Side-chain recognition between a minibinder and a thioesterase

The starting design is a helical minibinder of 74 residues, and its target is a thioesterase.

Target sequence: MIDEARLQSELKRLSGWARFRAFTVLSMPSAAFVGLRFVRADEEVCVTSIPGGWRSQNPFKTMYWAAQGMAAELATGVVPFAISRTTKRGIRMFVVGTEAAFVKRAKGKIVFTCEDIAAARAAIEETLTTGEKIDLDLRAVGRDSDGDIVSEWVFKWNFRARENQ

Starting design: QNIELSSEALFFLFAVYGGLKDVEDGILDDEERDEVLEEAAENFSEEEVQSFFEQNPSLSPSVYQLLIDYYRQR

Computed backbone of the complex, before any changes:
């Protein structure tokens, strides 16, 4: 089951700027290059960001859609990932599809928010209890410093508790 | 000083260094700068930071000074 104390400790560690960058240099170097950051999460919300600039730009000097996708996906996935690392069983987790709408050109620092974290936690508790595969759509919205939506995302997640302890 | 730094400590300190270089390059803002500085101070002594820069003399002296000034003003 979810170990809340270990989960909160892991989320605090991952939200450290230097700790997260050190982690991504080894595990997700393209994410490290564009400056992907896990900012914070609680029981309902997860926040990630990318600072913008030349590392994440397309030829028109706006944020490349794929860089936006990295931050949007992380906003939906970092809490499940942290739960997987802090439970005895672990969780197999995959994105099996994604959809996006690009609403405004993304310039400058873009902040991505997932407000579906309670649903993600419930899905993980279900697969830990039943052992069954759970499919869940998790949403993220990217906003610029003006507060305007620049992109809207859905990630189709598959979660399954590992059988061995 | 000959302080031995683990591989994990070296990766962490290089990430701190990279963040402060990003501040110099205008990529990170002042709030992010202060977060990186405090994260370093929470995890490493001034002596460990000094040793890191002594072991890596090609790194930016301005980043070194920023860190050392932060430690001495805390």
């Amino acid at each position: 089951m979810i170990d809340e104390a270990r989960l909160q400790s892991e989320l605090k560690r991952l939200s450290g700027w230097a700790r997260f960058r050190a982690f991504t240099v080894l595990s997700m170097p393209s994410a490290a290059f564009v400056g992907l950051r896990f900012v914070r999460a609680d029981e309902e919300v997860c926040v990630t960001s990318i600072p913008g600039g030349w590392r994440s730009q397309n030829p028109f000097k706006t944020m490349y859609w794929a860089a936006q996708g990295m931050a949007a996906e992380l906003a939906t996935g970092v809490v499940p990932f942290a739960i997987s690392r802090t439970t005895k069983r672990g969780i197999r987790m995959f994105v099996v599809g994604t959809e996006a709408a690009f609403v405004k050109r993304a310039k400058g620092k873009i902040v991505f928010t997932c407000e579906d974290i309670a649903a993600a936690r419930a899905a993980i508790e279900e697969t830990l209890t039943t052992g069954e595969k759970i499919d869940l759509d998790l949403r993220a919205v990217g906003r610029d410093s003006d507060g305007d939506i620049v992109s809207e995302w859905v990630f189709k997640w598959n979660f399954r508790a590992r059988e061995n302890q | 000083q000959n302080i031995e730094l683990s591989s994990e400590a070296l990766f962490f300190l290089f990430a701190v260094y990279g963040g402060l270089k990003d501040v110099e390059d205008g990529i990170l803002d002042d709030e992010e700068r202060d977060e990186v500085l405090e994260e370093a101070a929470e995890n490493f002594s001034e002596e460990e930071v000094q040793s890191f820069f002594e072991q890596n003399p090609s790194l930016s002296p301005s980043v070194y000074q920023l860190l050392i000034d932060y430690y001495r003003q805390r």

The binder sits against a helical stretch of the target and the loops and strand nearby, using its first two helices and the loop that joins them. From the first helix, Phe11 rests on the target's Leu26, Phe12 on its Ala18 and Arg19, and Ala15 on its Ala18 and Ala22, while Asp22 forms salt bridges with the target's Arg21 and Arg55. In the binder's loop, Ile27 meets the target's Pro51 and Leu28 its Trp17.

From the second helix, Glu32 pairs with the target's Lys109 and Glu35 with its Arg37, and Val36 leans against its Trp17. The binder's Glu39 lies beside the target's Gly16 and Ala18 and hydrogen-bonds to the backbone of Trp17, Ala18 and Arg19. The binder's Asn43 adds a hydrogen bond to that same arginine.

All structures and outcomes here come from computer prediction, and none has been tested by experiment. Each mutant of the binder is compared with the parent sequence, meaning the best design up to that point.

1. Glu32 to Arg, together with Glu35 to Asp, is expected to reduce affinity. In the parent sequence these second-helix glutamates pair with the target's Lys109 and Arg37, respectively. The mutant cannot be placed reliably on the target, so its contacts are unknown. Arginine would bring a positive charge toward a lysine, and aspartate has less reach than glutamate, but the two effects cannot be separated. The starting design remains the parent.

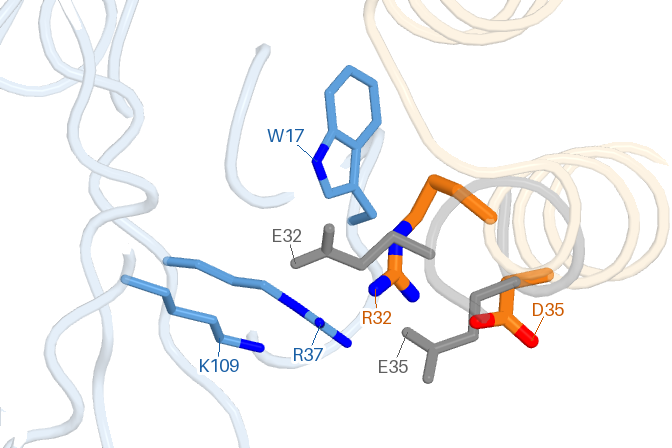
Glu32 to Arg and Glu35 to Asp near the target's Trp17, Arg37 and Lys109, with old side chains in gray, new ones in orange and target residues in blue. Only one of the repeated predictions is pictured each time, with dashes for its possible hydrogen bonds; the text counts only contacts that most of the models share.

2. With Ile27 to Trp in the loop, the binder is predicted to bind more tightly. Isoleucine reaches only the target's Pro51, whereas tryptophan spreads across Val34, Gly35, Pro51 and Arg55 and hydrogen-bonds to the backbone of Gly52. The binder's Leu28 also gains contact with Pro51, and its Asp29 forms a salt bridge with the target's Lys109. The indole probably suits this patch because it offers both a broad, flat face and a hydrogen-bond donor. This mutant becomes the parent sequence.

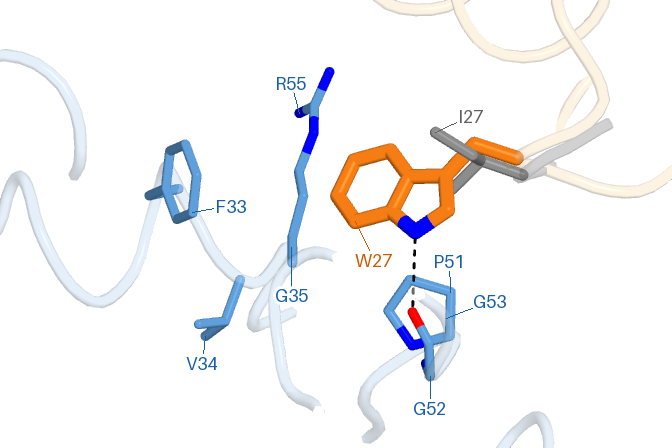
Ile27 to Trp beside the target's Val34, Gly35, Pro51, Gly52 and Arg55.

3. Leu28 to Tyr, at the next loop position, is predicted to diminish binding sharply. Leucine lies against the target's Trp17 and Pro51, and with tyrosine no dependable arrangement of the complex emerges. A longer, rigid ring with a polar tip may fit poorly in a space that suits a branched aliphatic group. Leucine stays.

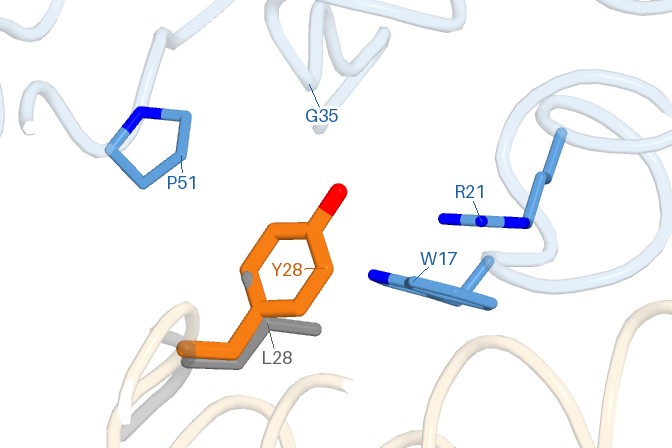
Leu28 to Tyr among the target's Trp17, Arg21, Gly35 and Pro51.

4. Gly18 to Glu, in the binder's first helix, is expected to leave affinity about the same. Glycine only grazes the target's Arg21, and glutamate does no more. Although the charges are complementary, no salt bridge forms, which suggests that an acid needs the right geometry as well as a basic neighbor. The mutation is not carried forward.

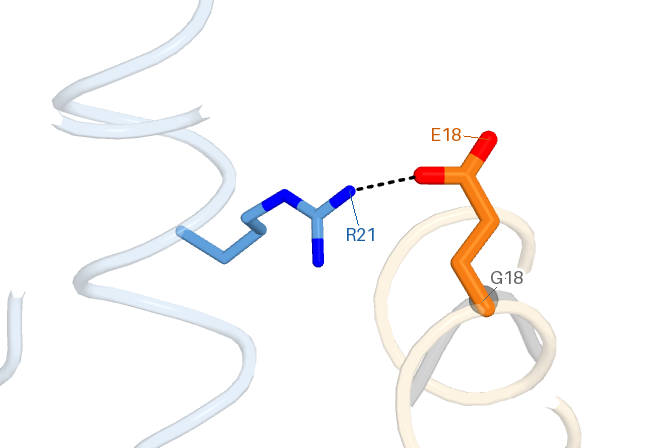
Gly18 to Glu near the target's Arg21.

5. The mutant carrying Ala15 to Gly is predicted to bind far more weakly. Alanine's methyl group, projecting from the first helix, rests against the target's Ala18, while glycine makes only glancing contact with that residue and Trp17. Removing the methyl probably leaves a gap between the helices, and glycine's flexibility may also make the binder's helix less stable. The parent sequence keeps its alanine.

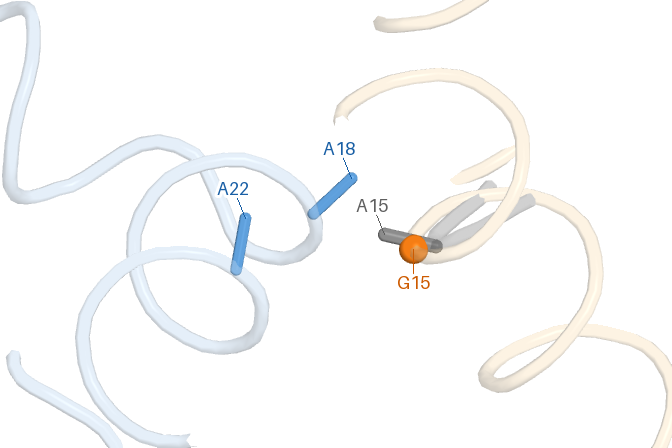
Ala15 to Gly opposite the target's Ala18 and Ala22.

6. Combining Leu28 to Met with Glu39 to Arg is expected to reduce affinity greatly. In the parent, Leu28 touches the target's Trp17 and Pro51, and Glu39 hydrogen-bonds to the backbone of the target's Trp17, Ala18 and Arg19. The mutant's position on the target is too uncertain to interpret. Those backbone groups lie at the start of a helix, where exposed amides welcome a carboxylate, and arginine cannot accept their hydrogen bonds. That is a plausible cause, though methionine may share responsibility. Neither mutation is kept.

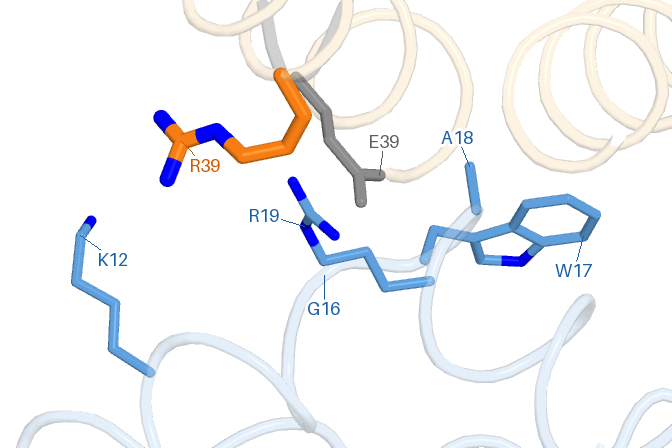
Glu39 to Arg, with the mutant laid onto the earlier design's pose, beside the target's Lys12, Gly16, Trp17, Ala18 and Arg19.

7. Phe12 to Ile and Asp22 to Glu, both in the first helix, are together predicted to boost binding. Each new residue keeps its predecessor's partners: isoleucine lies against the target's Ala18 and Arg19, and glutamate bridges its Arg21 and Arg55. The addition is a salt bridge from the binder's Glu8 to the target's Arg19. A smaller residue at 12 may give that pair room, and a longer acid at 22 may reach its arginines more easily, but neither can be credited alone. Both pass into the parent sequence.

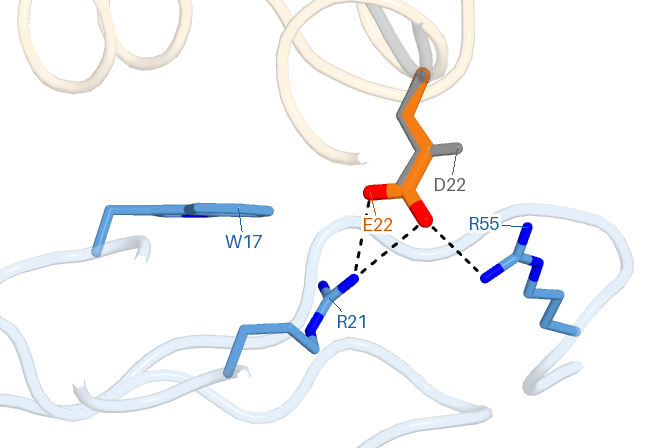
Asp22 to Glu with the target's Trp17, Arg21 and Arg55.

8. For Trp27 to Asn, the prediction is much weaker binding. Tryptophan's contacts with the target's Val34, Gly35, Pro51 and Arg55 disappear, along with its hydrogen bond to Gly52, and asparagine finds no lasting partner. The binder's Leu28 also loses touch with Pro51. Asparagine can donate a hydrogen bond, but it apparently lacks the size to cover this patch and hold the loop in place. Tryptophan is retained.

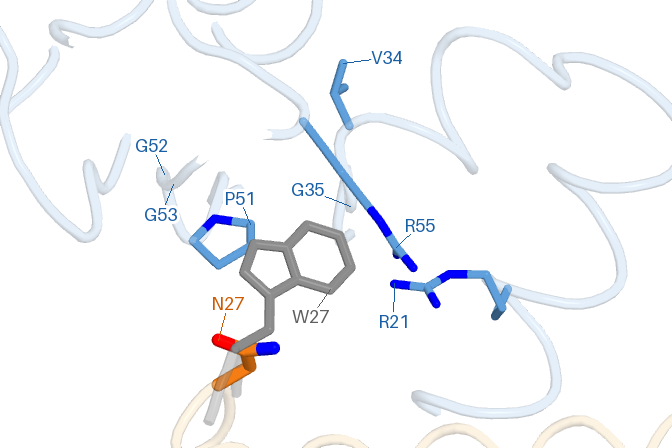
Trp27 to Asn near the target's Arg21, Val34, Gly35, Pro51, Gly52 and Arg55.

9. Leu28 to Tyr, now made in the current parent sequence, is expected to reduce affinity substantially. This time the contacts can be read: tyrosine keeps leucine's partners, the target's Trp17 and Pro51, and adds a hydrogen bond to its Arg21. However, the binder's neighboring Asp29 loses its salt bridge to the target's Lys109. The ring may be accommodated only by shifting the loop, which would also fit the result for mutant 3. An extra hydrogen bond need not mean a better interface, and leucine remains.

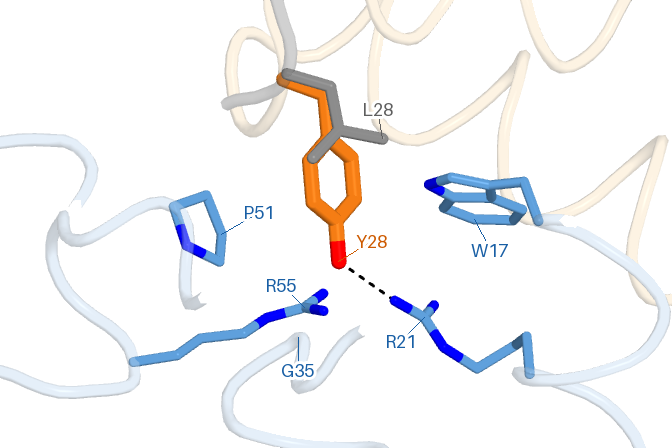
Leu28 to Tyr with the target's Trp17, Arg21, Pro51 and Arg55.

10. Val36 to Ile, in the second helix, is expected to enhance affinity. Both residues lean on the target's Trp17, so no new partner explains the gain. Isoleucine's additional carbon may fill the space beside the indole more completely, and isoleucine is also somewhat better suited to a helix than valine. The mutation joins the parent sequence.

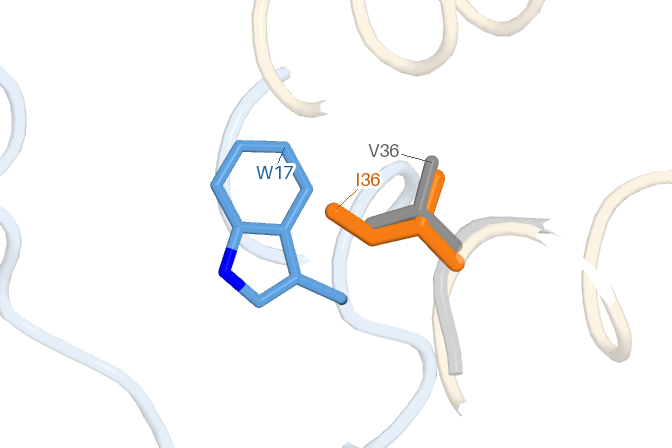
Val36 to Ile against the target's Trp17.

11. Changing the binder's Gly19 to Arg is predicted to diminish binding severely. This first-helix glycine just brushes the target's Trp17, and the mutant yields no trustworthy placement. There may be little room for a long side chain here, and the added positive charge would lie near the target's Arg21. A residue with almost no contact can thus matter, perhaps for the space it leaves. Glycine is kept.

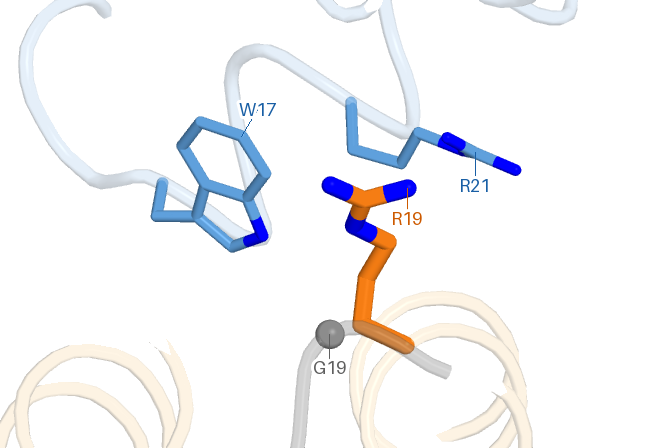
Gly19 to Arg near the target's Trp17 and Arg21.

12. With Ala15 to Met and Asn43 to Glu, the design is predicted to bind more tightly. In the parent, Ala15 contacts the target's Ala18 and Arg21, and methionine extends this to its Ala22. On the second helix, asparagine's hydrogen bond to the target's Arg19 becomes a salt bridge from glutamate. Fuller nonpolar contact at 15 would agree with the predicted cost of glycine there, and an acid suits the arginine, so either change or both could be responsible. The double mutant is the new parent sequence.

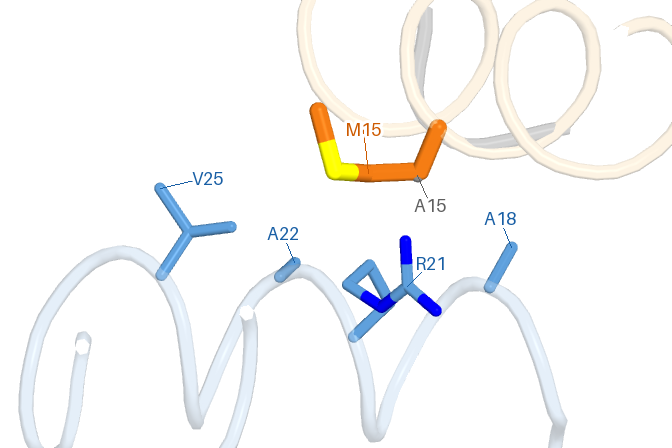
Ala15 to Met facing the target's Ala18, Arg21, Ala22 and Val25.

13. Ser7 to Pro is predicted to make essentially no difference to binding. Neither residue has a persistent contact with the target. Proline disrupts the middle of a helix but is often tolerated near its beginning, which is where this position lies in the first helix. The parent sequence keeps serine.

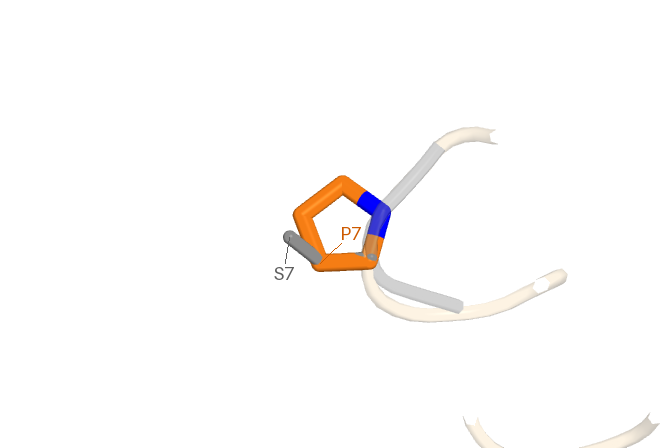
Ser7 to Pro, with no target residue close enough to be drawn.

14. Glu35 to Ala, paired with Pro61 to Asp, is expected to enhance affinity. Alanine gives up the salt bridge to the target's Arg37 and hardly reaches that residue, but the binder's Glu32 now pairs with it. Position 61, in the fourth helix, makes no sustained target contact as either proline or aspartate. The handover suggests that the acid at 35 is dispensable, yet the contacts do not explain the gain. Alanine's preference for helices or the extra negative charge at 61 might contribute. Both mutations are carried forward.

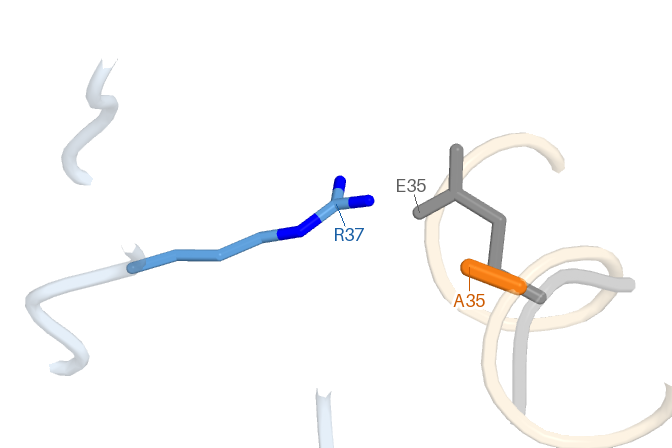
Glu35 to Ala beside the target's Arg37.

15. The mutant with Glu22 to Lys and Glu31 to Ala is predicted to bind more weakly. Glu22 bridges the target's Arg21 and Arg55, whereas lysine sets a positive charge close to Arg21. Glu31, in the second helix, pairs with the target's Lys109 in the parent, and alanine scarcely reaches it. Both changes remove attraction to a basic surface and one adds repulsion, which probably accounts for the result, although their shares are unknown. Both glutamates stay.

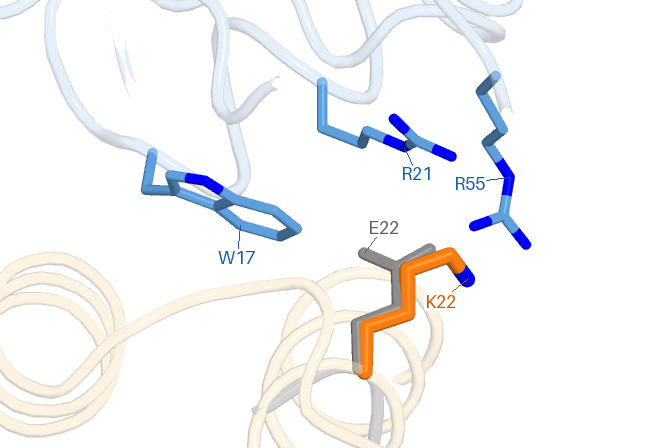
Glu22 to Lys near the target's Trp17, Arg21 and Arg55.

16. Leu28 to Val with Glu31 to Gln is predicted to diminish binding. The shorter valine holds on to the target's Pro51 but loses its Trp17, and glutamine offers a hydrogen bond to the target's Lys109 in place of a salt bridge. New contacts appear elsewhere: the binder's Phe11 meets Val25, its Glu32 hydrogen-bonds to Trp17, and its Glu43 lies against Arg19. These apparently do not compensate for the lost reach, the lost charge or both. The parent sequence is unchanged.

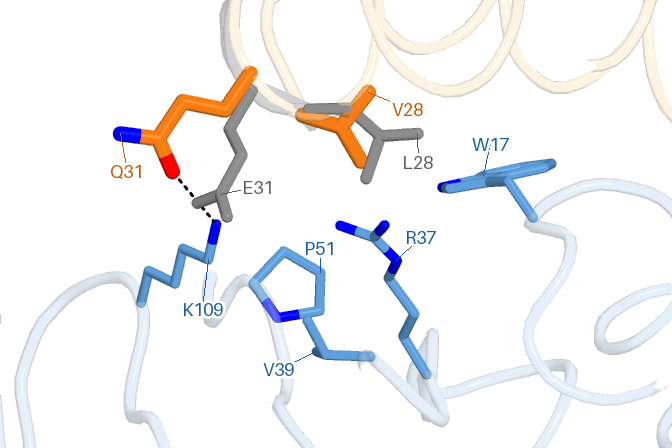
Leu28 to Val and Glu31 to Gln with the target's Trp17, Arg37, Pro51 and Lys109.

17. Ile12 to Ala together with Glu42 to Leu is expected to reduce affinity. Isoleucine rests against the target's Arg19, while alanine only skims its Ala18, and the salt bridge from the binder's Glu8 to Arg19 is lost. On the second helix, Glu42 has marginal contact with the target's Lys12, and leucine makes no consistent contact. A bulky nonpolar residue at 12 may help position the arginine, though removing the acid at 42 could also matter. Neither change is adopted.

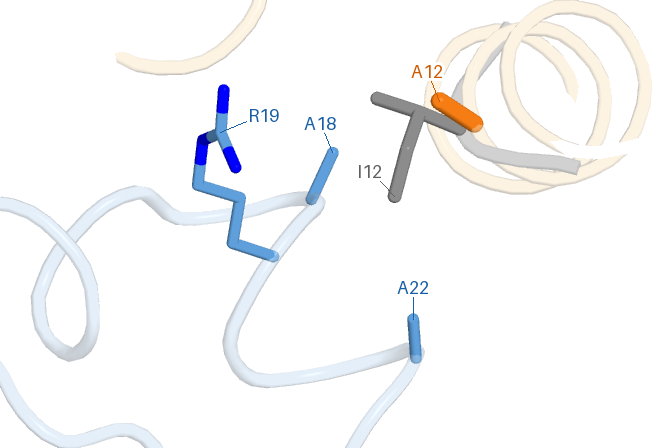
Ile12 to Ala near the target's Ala18, Arg19 and Ala22.

18. With Ile12 to Glu and Trp27 to Tyr, the binder is predicted to bind much more weakly. Glutamate keeps isoleucine's contact with the target's Arg19 and adds a salt bridge to it. Tyrosine, however, makes only faint contact with the target's Pro51 and Arg55, giving up Val34, Gly35 and the hydrogen bond to Gly52. Given mutants 2 and 8, loss of the indole is the likelier cause, though the effect of Glu12 is not isolated. The parent sequence stands.

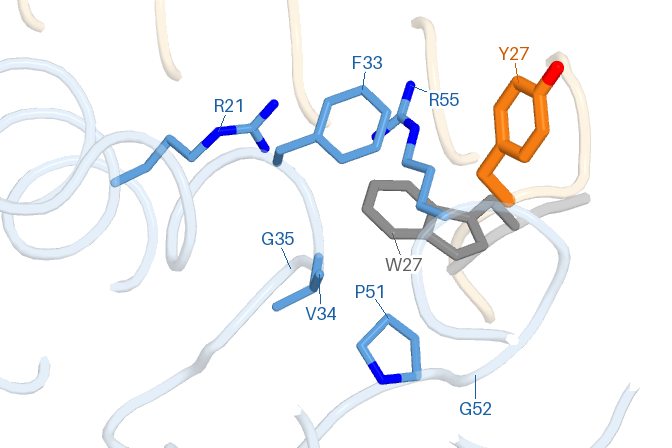
Trp27 to Tyr beside the target's Arg21, Val34, Gly35, Pro51, Gly52 and Arg55.

The best design overall is mutant 14, which carries Phe12 to Ile, Ala15 to Met, Asp22 to Glu, Ile27 to Trp, Glu35 to Ala, Val36 to Ile, Asn43 to Glu and Pro61 to Asp. It is predicted to bind far more tightly than the starting design, and its interface is modelled with confidence.

Final design: QNIELSSEALFILFMVYGGLKEVEDGWLDDEERDAILEEAAEEFSEEEVQSFFEQNPSLSDSVYQLLIDYYRQR

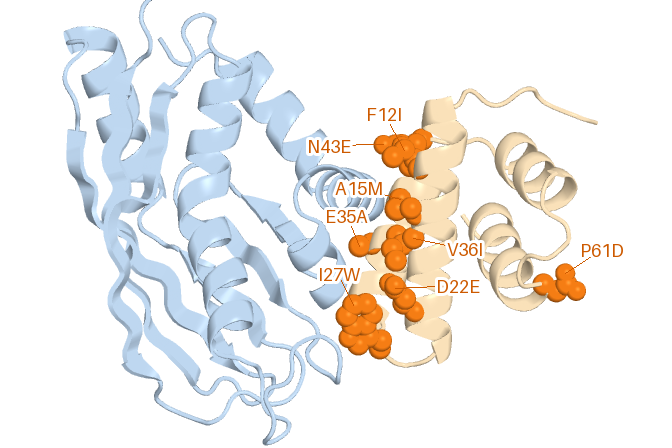
The whole final complex, with the target in pale blue, the binder in pale orange and the side chains that differ from the start as orange spheres.

Against this target, the predictions favor closely fitted nonpolar side chains surrounded by acids. The clearest preference is for tryptophan at binder position 27, covering the target's patch around Val34 and Pro51 and hydrogen-bonding to the backbone of Gly52. The target's Trp17 is best served by the binder's Leu28 and Ile36, with glycine left at 19. Along the first helix, the binder's Phe11, Ile12 and Met15 supply nonpolar contact with the target's surface from Ala18 to Leu26.

The favored acids on the binder are Glu8 and Glu43 for the target's Arg19, Glu22 for its Arg21 and Arg55, and Asp29, Glu31 and Glu32 for its Lys109, with Glu32 also serving Arg37. The binder's Glu39 engages the backbone from the target's Trp17 to Arg19. Not every acid counts, since one at binder position 18 adds nothing evident and the one at 35 can be spared.

The predictions disfavor smaller replacements for the binder's Trp27, tyrosine at 28, glycine at 15 and arginine at 19. On the less direct evidence of double mutants, they also argue against positive charges at 22, 32 and 39, shortening the side chains at 12 and 28, and removing the charge at 31.